Fitting an antibody Fv to a PemK/MazF family toxin

The chemical problem at this site is a mixed surface: aromatic and aliphatic side chains lie among serines, exposed backbone and charged groups. A binder has to cover the greasy parts while giving any polar group it buries a partner. The target is a type II toxin-antitoxin system PemK/MazF family toxin from Cyanophyceae.

Target sequence: MFREIKKTRPAVIVNSDYIGKLPLKLVVPITNWQSSFSSNLCHIYLTPTSDNGLSKLSSADALQLRSVDLERFIRKLGFLSTSELEEIITAIAIIIESDR

Starting Fv: VH: DVQLQESGPSLVKPSQTLSLTCSVTGDVIGIRYWSWIRKFPGNRLEYMGFVSPLGTVYYNPSLKSRISITRDTSKNQYYLDLNSVTTEDTATYYCANLDLEYWGQGTLVTVSA VL: DIVLTQSPATLSVTPGNSVSLSCRASQSIDKSLHWYQQKSHESPRLLIKYASQSESGIPSRFSGSGSGTDFTLSINSVETEDFGMYFCQQAFRQPITFGGGTKLEIK

Computed backbone of the complex, before any changes:
């Protein structure tokens, strides 16, 4: 679920498996953690684990949700845990007011 | 003007559970990450863990399965439970935000028979 | 775990003089290092984040530098209120770790 995009930016794939084999993926970009992010629900704090492929404290920036062409993916960096992914998806749901 | 204040017993017996409360004013705890840190005699600081806006947690592996961090958003409080304490858990305990920019005053907890 | 080694353990200085405090990391942490001051009976106070970024309200005589494994906190023209403990903290990965501290004391 966790891939590097051209221009060497990691991202998390968040789209449903039910969408099928489309040439586009919904992604949330990953950046270095900054202390200003802790006051913002749009930034999910990610800690390096053996499974997720991160090397340092990072942020998933849910406000930067975007579609990316499948051909832009360079390599897989790892997997997020169910808990990490649920936090990111919940942040997206809040941002788009999914309960309206 | 965020303020954090630790509260709880200052003396705990070995093998018991150390339980502390952090009361937060000037902010809503449900939308932030909140941490516990402790300072041992001899000036050694240890990061204990955090709770996320969604109630998920991170715990320092050095504390293994002894630590629990929880919260009550209706009271604007979060909590530390440390099980099976020994005299080596004697320390000043601090609550703080995730990035350790705001700290409480600290509370000394002594573990003694 | 990333080990931070602070030196010297104690630094004696006459007010008005300048000092440098060292923090060395056991692996590269880029610029993910913070500096704290802790006076007796007080909680830690954040001075510098990300090696060189001063916190709001911190006197300009405090500055930080370094990257990778070697970091320095500089205090130009030490004032009497500056005496106390200084800690470095890495913000590179969990668990977050601290250096053992440098005590700044009057000579």
């Amino acid at each position: 679920m966790f891939r590097e995009i051209k221009k060497t930016r990691p991202a998390v794939i968040v789209n449903s498996d039910y969408i099928g084999k489309l040439p586009l993926k919904l992604v949330v970009p990953i950046t270095n953690w900054q202390s200003s992010f802790s006051s913002n629900l749009c930034h999910i704090y990610l800690t390096p684990t053996s499974d997720n492929g991160l090397s340092k404290l990072s942020s998933a920036d849910a406000l930067q949700l975007r579609s990316v062409d499948l051909e832009r993916f360079i390599r897989k960096l790892g997997f997020l845990s169910t808990s990490e992914l649920e936090e990111i998806i919940t942040a997206i749901a809040i941002i788009i007011e999914s309960d309206r | 003007d965020v303020q954090l204040q630790e509260s709880g017993p200052s003396l705990v017996k070995p093998s018991q559970t150390l339980s502390l409360t952090c009361s937060v004013t000037g902010d809503v705890i449900g939308i932030r990450y909140w941490s516990w840190i402790r300072k041992f005699p001899g000036n050694r600081l240890e990061y204990m863990g955090f709770v996320s806006p969604l109630g998920t947690v991170y715990y320092n592996p050095s504390l293994k399965s002894r630590i629990s961090i929880t919260r009550d958003t209706s009271k604007n409080q979060y909590y530390l439970d440390l099980n099976s304490v020994t005299t080596e858990d004697t320390a000043t305990y601090y609550c703080a935000n995730l990035d350790l920019e705001y700290w409480g005053q600290g509370t000394l907890v002594t573990v003694s028979a | 775990d990333i080990v931070l080694t602070q030196s010297p353990a104690t630094l004696s200085v006459t007010p008005g003089n300048s000092v440098s405090l060292s923090c060395r990391a056991s692996q590269s942490i880029d610029k993910s290092l913070h500096w704290y001051q802790q006076k007796s009976h007080e909680s830690p106070r954040l001075l510098i984040k990300y090696a060189s970024q001063s916190e709001s309200g911190i006197p300009s005589r405090f500055s930080g530098s370094g990257s990778g494994t070697d970091f320095t906190l500089s205090i130009n023209s030490v004032e009497t209120e500056d005496f106390g403990m200084y800690f470095c903290q890495q913000a590179f990965r969990q668990p977050i770790t601290f250096g053992g501290g440098t005590k700044l004391e009057i000579k």

Numbering is sequential along each chain and follows no antibody scheme. The structures and binding effects are plausible, but all are computed predictions, not measurements.

1. Heavy F50→L / heavy D99→H. F50, in CDR-H2, rests against target Y45; D99, in CDR-H3, hydrogen-bonds to target W33 and S38 and touches S35. Per the model, the pair probably lowers affinity sharply. No reliable pose emerges. Histidine may be a poor substitute for a compact carboxylate acceptor, though the lost phenyl ring could also matter.

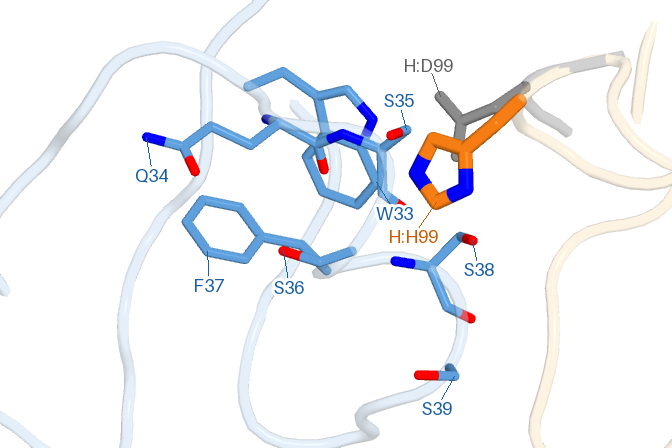
Heavy D99→H laid onto the earlier design's pose near target W33, S35 and S38, with the old side chain gray, the new one orange and target residues blue. In every panel, a dashed line is a polar contact in that particular model; some don't hold up in repeat predictions, and the text doesn't count them.

2. Heavy I31→T / heavy L98→R. I31, in CDR-H1, grazes target S38 and L41, while L98, in CDR-H3, nestles against target W33, S38 and Y45. The predicted call: much worse. The model cannot place this variant confidently. I suspect the long, charged arginine fits badly where leucine meets two aromatic rings.

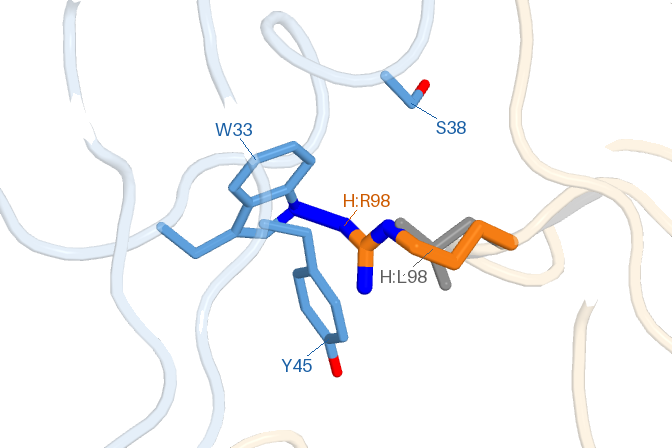
Heavy L98→R with target W33, S38 and Y45.

3. Light A91→L / light R93→N. Both are in CDR-L3, where A91 brushes target L57 and R93 lies against target P48. The mutant is predicted to bind less avidly than the best design so far. Its pose is uncertain. Leucine may crowd the loop, or asparagine may be too short to cover the proline.

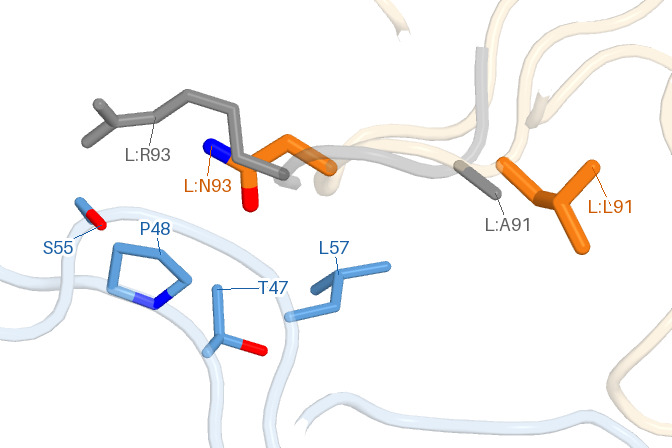
Light R93→N and A91→L with target T47, P48, S55 and L57.

4. Heavy F50→S / heavy S52→T. In CDR-H2, F50 contacts target Y45 and S52 hydrogen-bonds to target E87. Per the model, this probably leaves affinity about the same, so neither replacement is kept. T52 retains the hydrogen bond. S50 makes no lasting contact, but heavy Y58 now meets target Y45 and T47, perhaps compensating. That makes D99→H the likelier culprit in step 1.

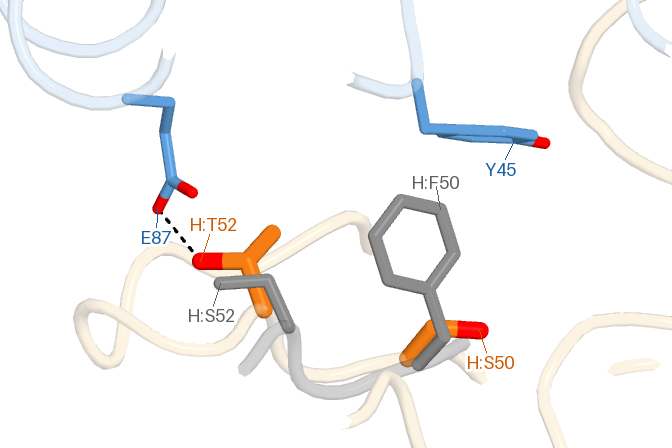
Heavy S52→T and F50→S with target Y45 and E87.

5. Heavy Y33→F / light R93→G. Heavy Y33, in CDR-H1, lies against target Y45 and hydrogen-bonds to its backbone; light R93 covers target P48. The computed call: far worse. There is no dependable pose. Phenylalanine lacks the hydrogen-bonding hydroxyl, and glycine gives up the proline contact while loosening the loop, so either could be responsible.

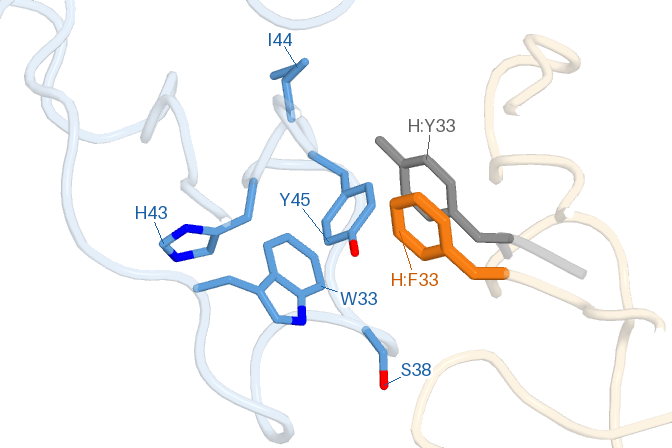
Heavy Y33→F with target W33, S38 and H43 to Y45.

6. Heavy P53→I / light F92→I. P53, in CDR-H2, touches target L41. F92, in CDR-L3, touches target S55 and K56 and shares a backbone hydrogen bond with L57. In the model, this mutant binds much more avidly, and it becomes the best design so far. I53 spreads across target S39, N40 and L41, while I92 keeps the K56 contact and the backbone bond. Heavy Y33 gains packing on target W33 and S38 plus a backbone-to-backbone bond with S38, though heavy D99 loses its S38 bond. Closer seating of the heavy loops is a plausible explanation, but neither replacement is tested alone.

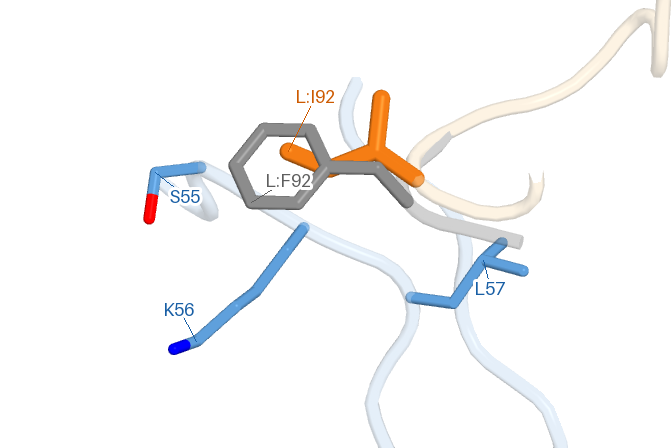
Light F92→I with target S55, K56 and L57.

7. Heavy L98→N / heavy E101→K. In CDR-H3, L98 sits against target W33, S38 and Y45, and E101 hydrogen-bonds to target S35. Per the model, the pair probably weakens binding greatly. No convincing complex results. Asparagine puts a polar amide against the aromatic patch, and lysine cannot accept a hydrogen bond as glutamate does; both could hurt.

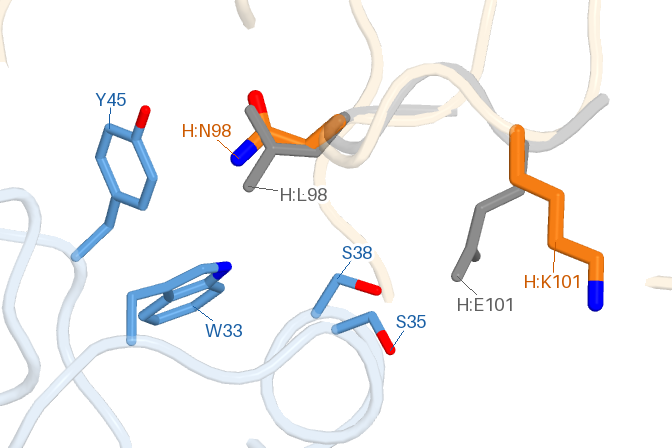
Heavy L98→N and E101→K with target W33, S35, S38 and Y45.

8. Heavy L98→N / heavy D99→F. L98 covers the target's aromatic patch, and D99 hydrogen-bonds to target W33 and touches S35. The predicted call: much worse. The binding mode is unresolved. Swapping which position is polar and which is greasy presumably mismatches both, since phenylalanine offers no comparable acceptor.

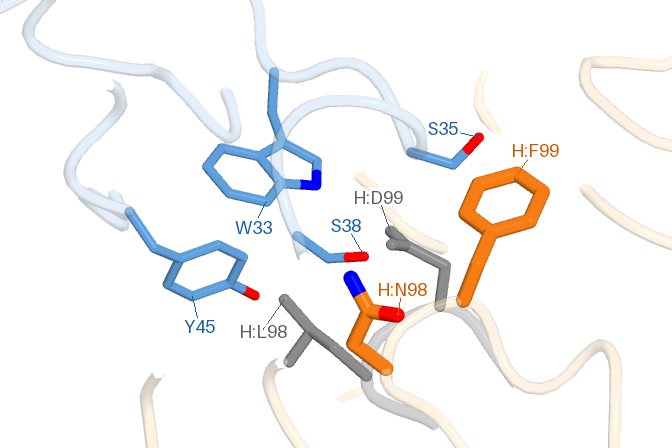
Heavy L98→N and D99→F laid onto the earlier design's pose, with target W33, S35, S38 and Y45.

9. Heavy V57→P / light I96→L. V57, in CDR-H2, has no regular target contact, and I96, in CDR-L3, only skims target L57. The mutant is expected to bind more avidly, and both replacements carry forward. Heavy P57 still makes no consistent contact and light L96 still skims the leucine, so contacts do not explain the gain. Proline might stiffen its loop in a useful shape.

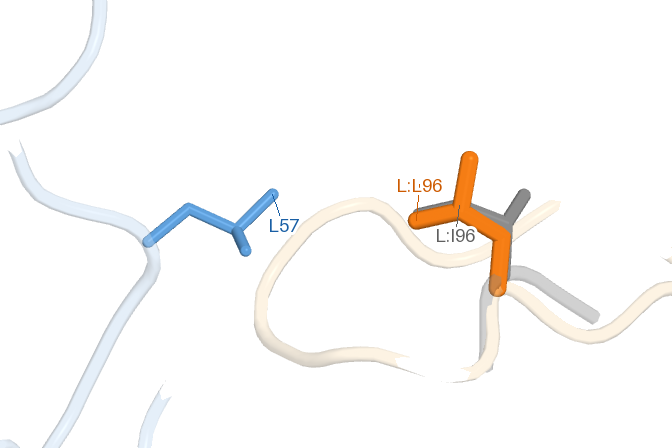
Light I96→L with target L57.

10. Heavy R32→E / heavy L98→N. R32, in CDR-H1, leans on target S39; L98 meets target W33, S38 and Y45. Per the model, affinity probably drops steeply. No trustworthy pose is found. L98→N has now accompanied three different partners with the same result, which implicates it, although the charge reversal at heavy 32 may contribute.

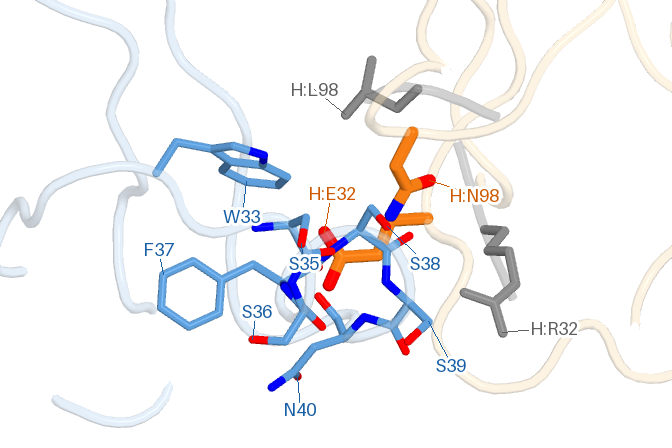
Heavy R32→E and L98→N laid onto the earlier design's pose, with target W33 and S35 to N40.

11. Heavy Y33→W / heavy L54→T. Y33 contacts target W33, S38 and Y45, hydrogen-bonding to the backbone of the last two. L54, in CDR-H2, touches target L41, E87 and T90. The modelled call: far worse. The new tryptophan meets target I44, Y45 and E87 without either hydrogen bond, and T54 loses L41. Heavy I53 loses its packing on target S39 to L41, although heavy D99 gains contacts with target W33 and S38. The larger ring may unseat the neighbouring loop.

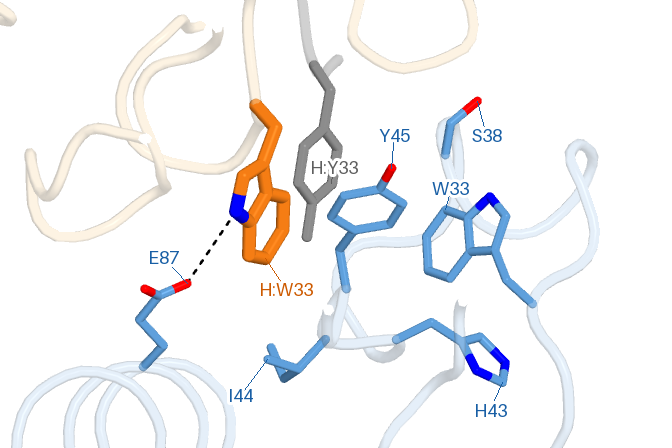
Heavy Y33→W with target W33, S38, H43 to Y45 and E87.

12. Heavy Y33→T / light R93→V. Heavy Y33 bridges target W33, S38 and Y45, and light R93 rests on target P48. The mutant is predicted to bind far less avidly than the best design so far. T33 holds no stable contact, V93 only grazes target P48 and S55 to L57, and heavy I53 again loses its packing. New contacts from heavy R32 and D99 to target S38, and heavy L54 to target E86, do not compensate. With steps 5 and 11, this suggests heavy 33 needs both tyrosine's shape and its hydroxyl.

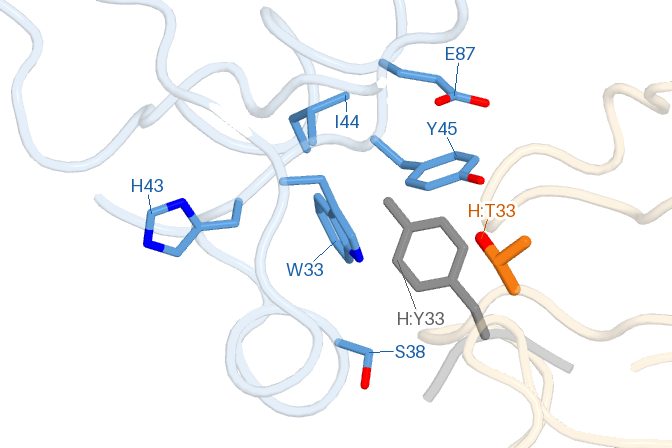
Heavy Y33→T with target W33, S38, H43 to Y45 and E87.

13. Heavy R32→Y / heavy E101→Y. R32 touches target S39, and E101 hydrogen-bonds to target S35. Per the model, the pair probably costs a great deal of affinity. The pose is too uncertain to read. Rigid rings may fit these serines less well than flexible, charged side chains do.

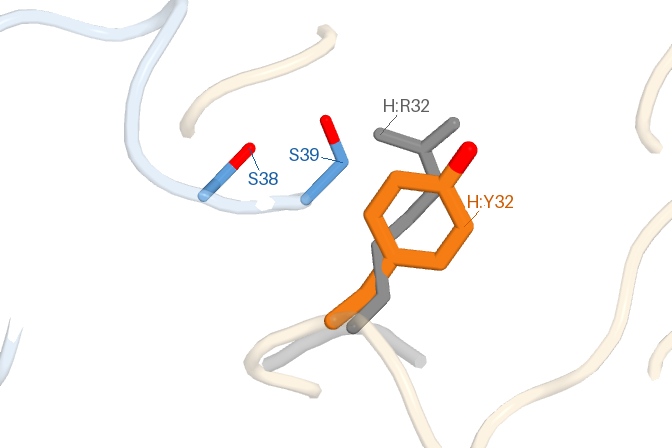
Heavy R32→Y with target S38 and S39.

14. Heavy D99→R / light L96→Y. D99 hydrogen-bonds to target W33 beside S35, and light L96 lightly touches target L57. The computed call: much worse. No credible pose appears. Arginine, like histidine and phenylalanine earlier, is bulkier than aspartate and lacks its carboxylate, which may be the common problem. The tyrosine could also crowd CDR-L3.

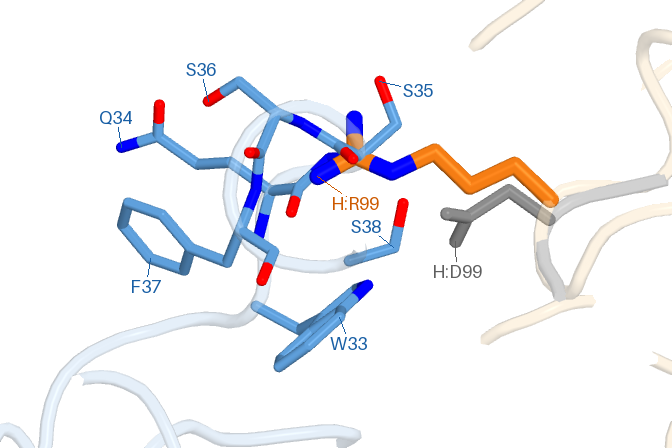
Heavy D99→R laid onto the earlier design's pose, with target W33 to S38.

15. Light A91→V / light R93→F. A91 just reaches target L57, and R93 packs against target P48. This mutant is expected to bind far less avidly. The model settles on no pose. Proline often pairs well with an aromatic ring, but here the ring may not fit, or the branched valine may distort the loop.

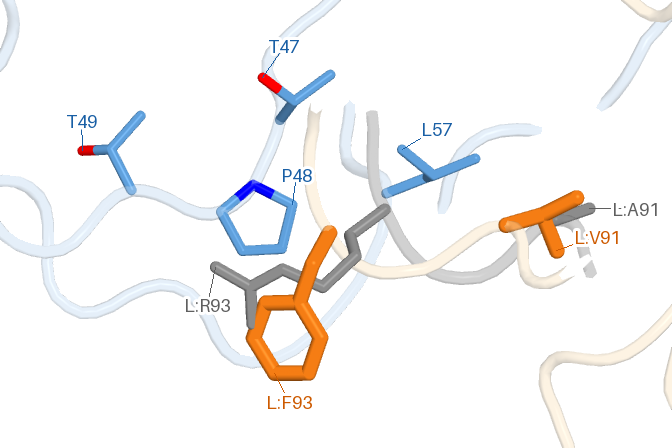
Light R93→F and A91→V with target T47 to T49 and L57.

16. Heavy R32→K / light A91→G. R32 contacts target S39, and A91 grazes target L57. Per the model, these probably reduce affinity substantially. Both new residues keep those contacts, while light K49, in the framework, loses its hydrogen bond to target S35. That hardly explains so large a drop; glycine may make CDR-L3 too flexible, or the guanidinium may matter beyond its charge.

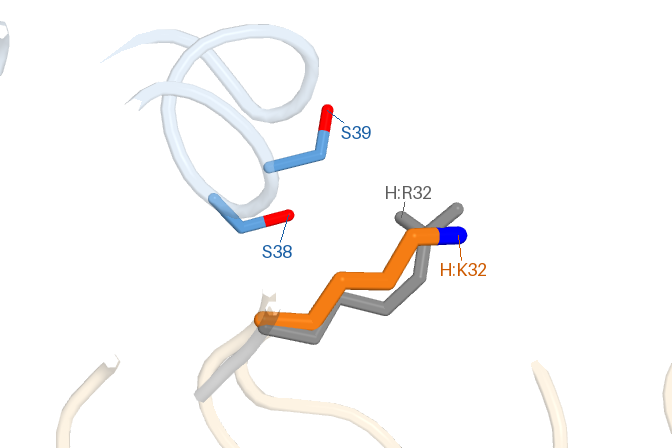
Heavy R32→K with target S38 and S39.

17. Heavy L54→F / heavy T56→S. In CDR-H2, L54 touches target L41, E87 and T90, while T56 now only brushes target S83 and E87. The predicted call: far worse. F54 gains target A91 and I94 but leaves L41, and S56 hydrogen-bonds to E87. Heavy R32, light Y50 and light R93 add bonds to target backbone. However, heavy Y33 loses its packing and backbone bond with target S38, and heavy I53 loses target S39. Reaching along the helix may pull the binder off more valuable contacts.

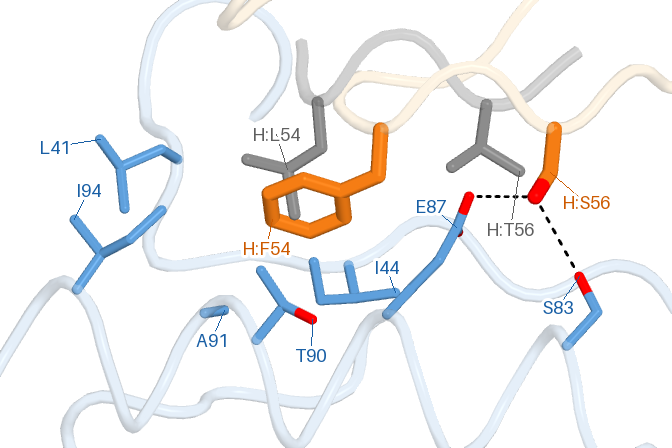
Heavy L54→F and T56→S with target L41, I44, S83, E87, T90, A91 and I94.

18. Heavy I31→N / light S32→N. I31 skims target S38, S39 and N40; light S32, in CDR-L1, has no persistent target contact. The mutant is predicted to bind more avidly than the best design so far, and both replacements are kept. Heavy N31 still brushes target S38 and S39, and light N32 gains no firm contact. The contacts leave this unexplained, though an amide may suit a polar edge better than isoleucine.

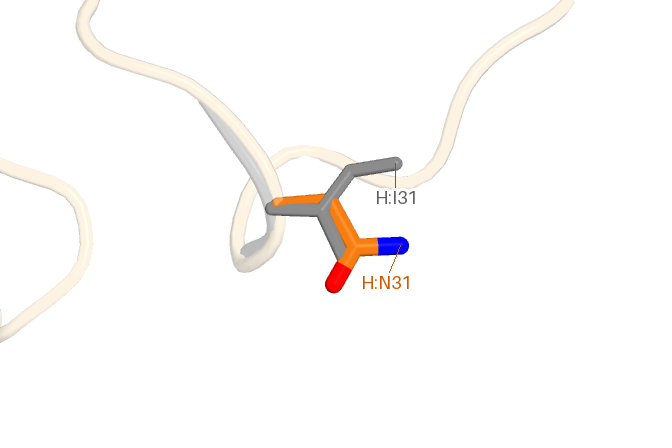
Heavy I31→N, with no target residue near enough to be drawn.

The best design overall comes from step 18 and carries heavy I31→N / P53→I / V57→P and light S32→N / F92→I / I96→L. It is predicted to bind far better than the start, with a confidently modelled interface.

Final Fv: VH: DVQLQESGPSLVKPSQTLSLTCSVTGDVIGNRYWSWIRKFPGNRLEYMGFVSILGTPYYNPSLKSRISITRDTSKNQYYLDLNSVTTEDTATYYCANLDLEYWGQGTLVTVSA VL: DIVLTQSPATLSVTPGNSVSLSCRASQSIDKNLHWYQQKSHESPRLLIKYASQSESGIPSRFSGSGSGTDFTLSINSVETEDFGMYFCQQAIRQPLTFGGGTKLEIK

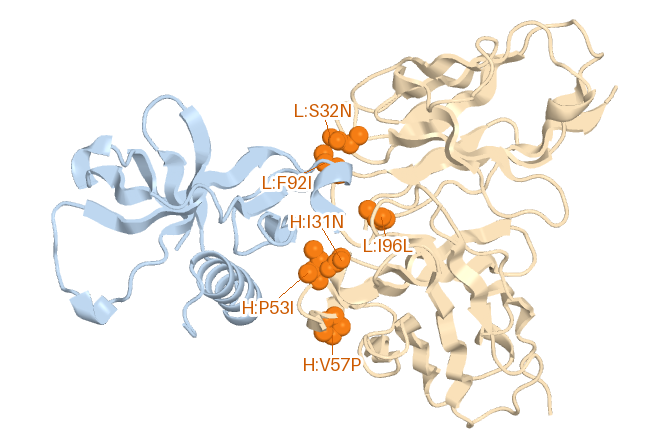
The whole final complex, with the target pale blue, the binder pale orange and side chains that differ from the start as orange spheres.

So what does this target want? Every replacement comes paired, so single-position preferences are inferences. The predictions favor tyrosine at heavy 33 and leucine at heavy 98 against target S38, Y45 and the neighbouring W33, with carboxylates at heavy 99 and 101 bonding to target W33 and S35. They favor medium-sized aliphatic residues at heavy 53 and 54 around target L41, a small hydroxyl at heavy 52 for target E87, and arginine at heavy 32 against target S39. The ring at heavy 50 looks negotiable.

On the light chain, the favored arrangement has alanine at 91, isoleucine at 92 with its backbone bonded to target L57, and arginine at 93 over target P48. Light Q94 and K49 supply hydrogen bonds to target Y45 and S35, though neither is varied. The predictions argue against polar residues at heavy 98, bulky substitutes at heavy 99, and extra peripheral contacts that cost the hold on target S38 to L41.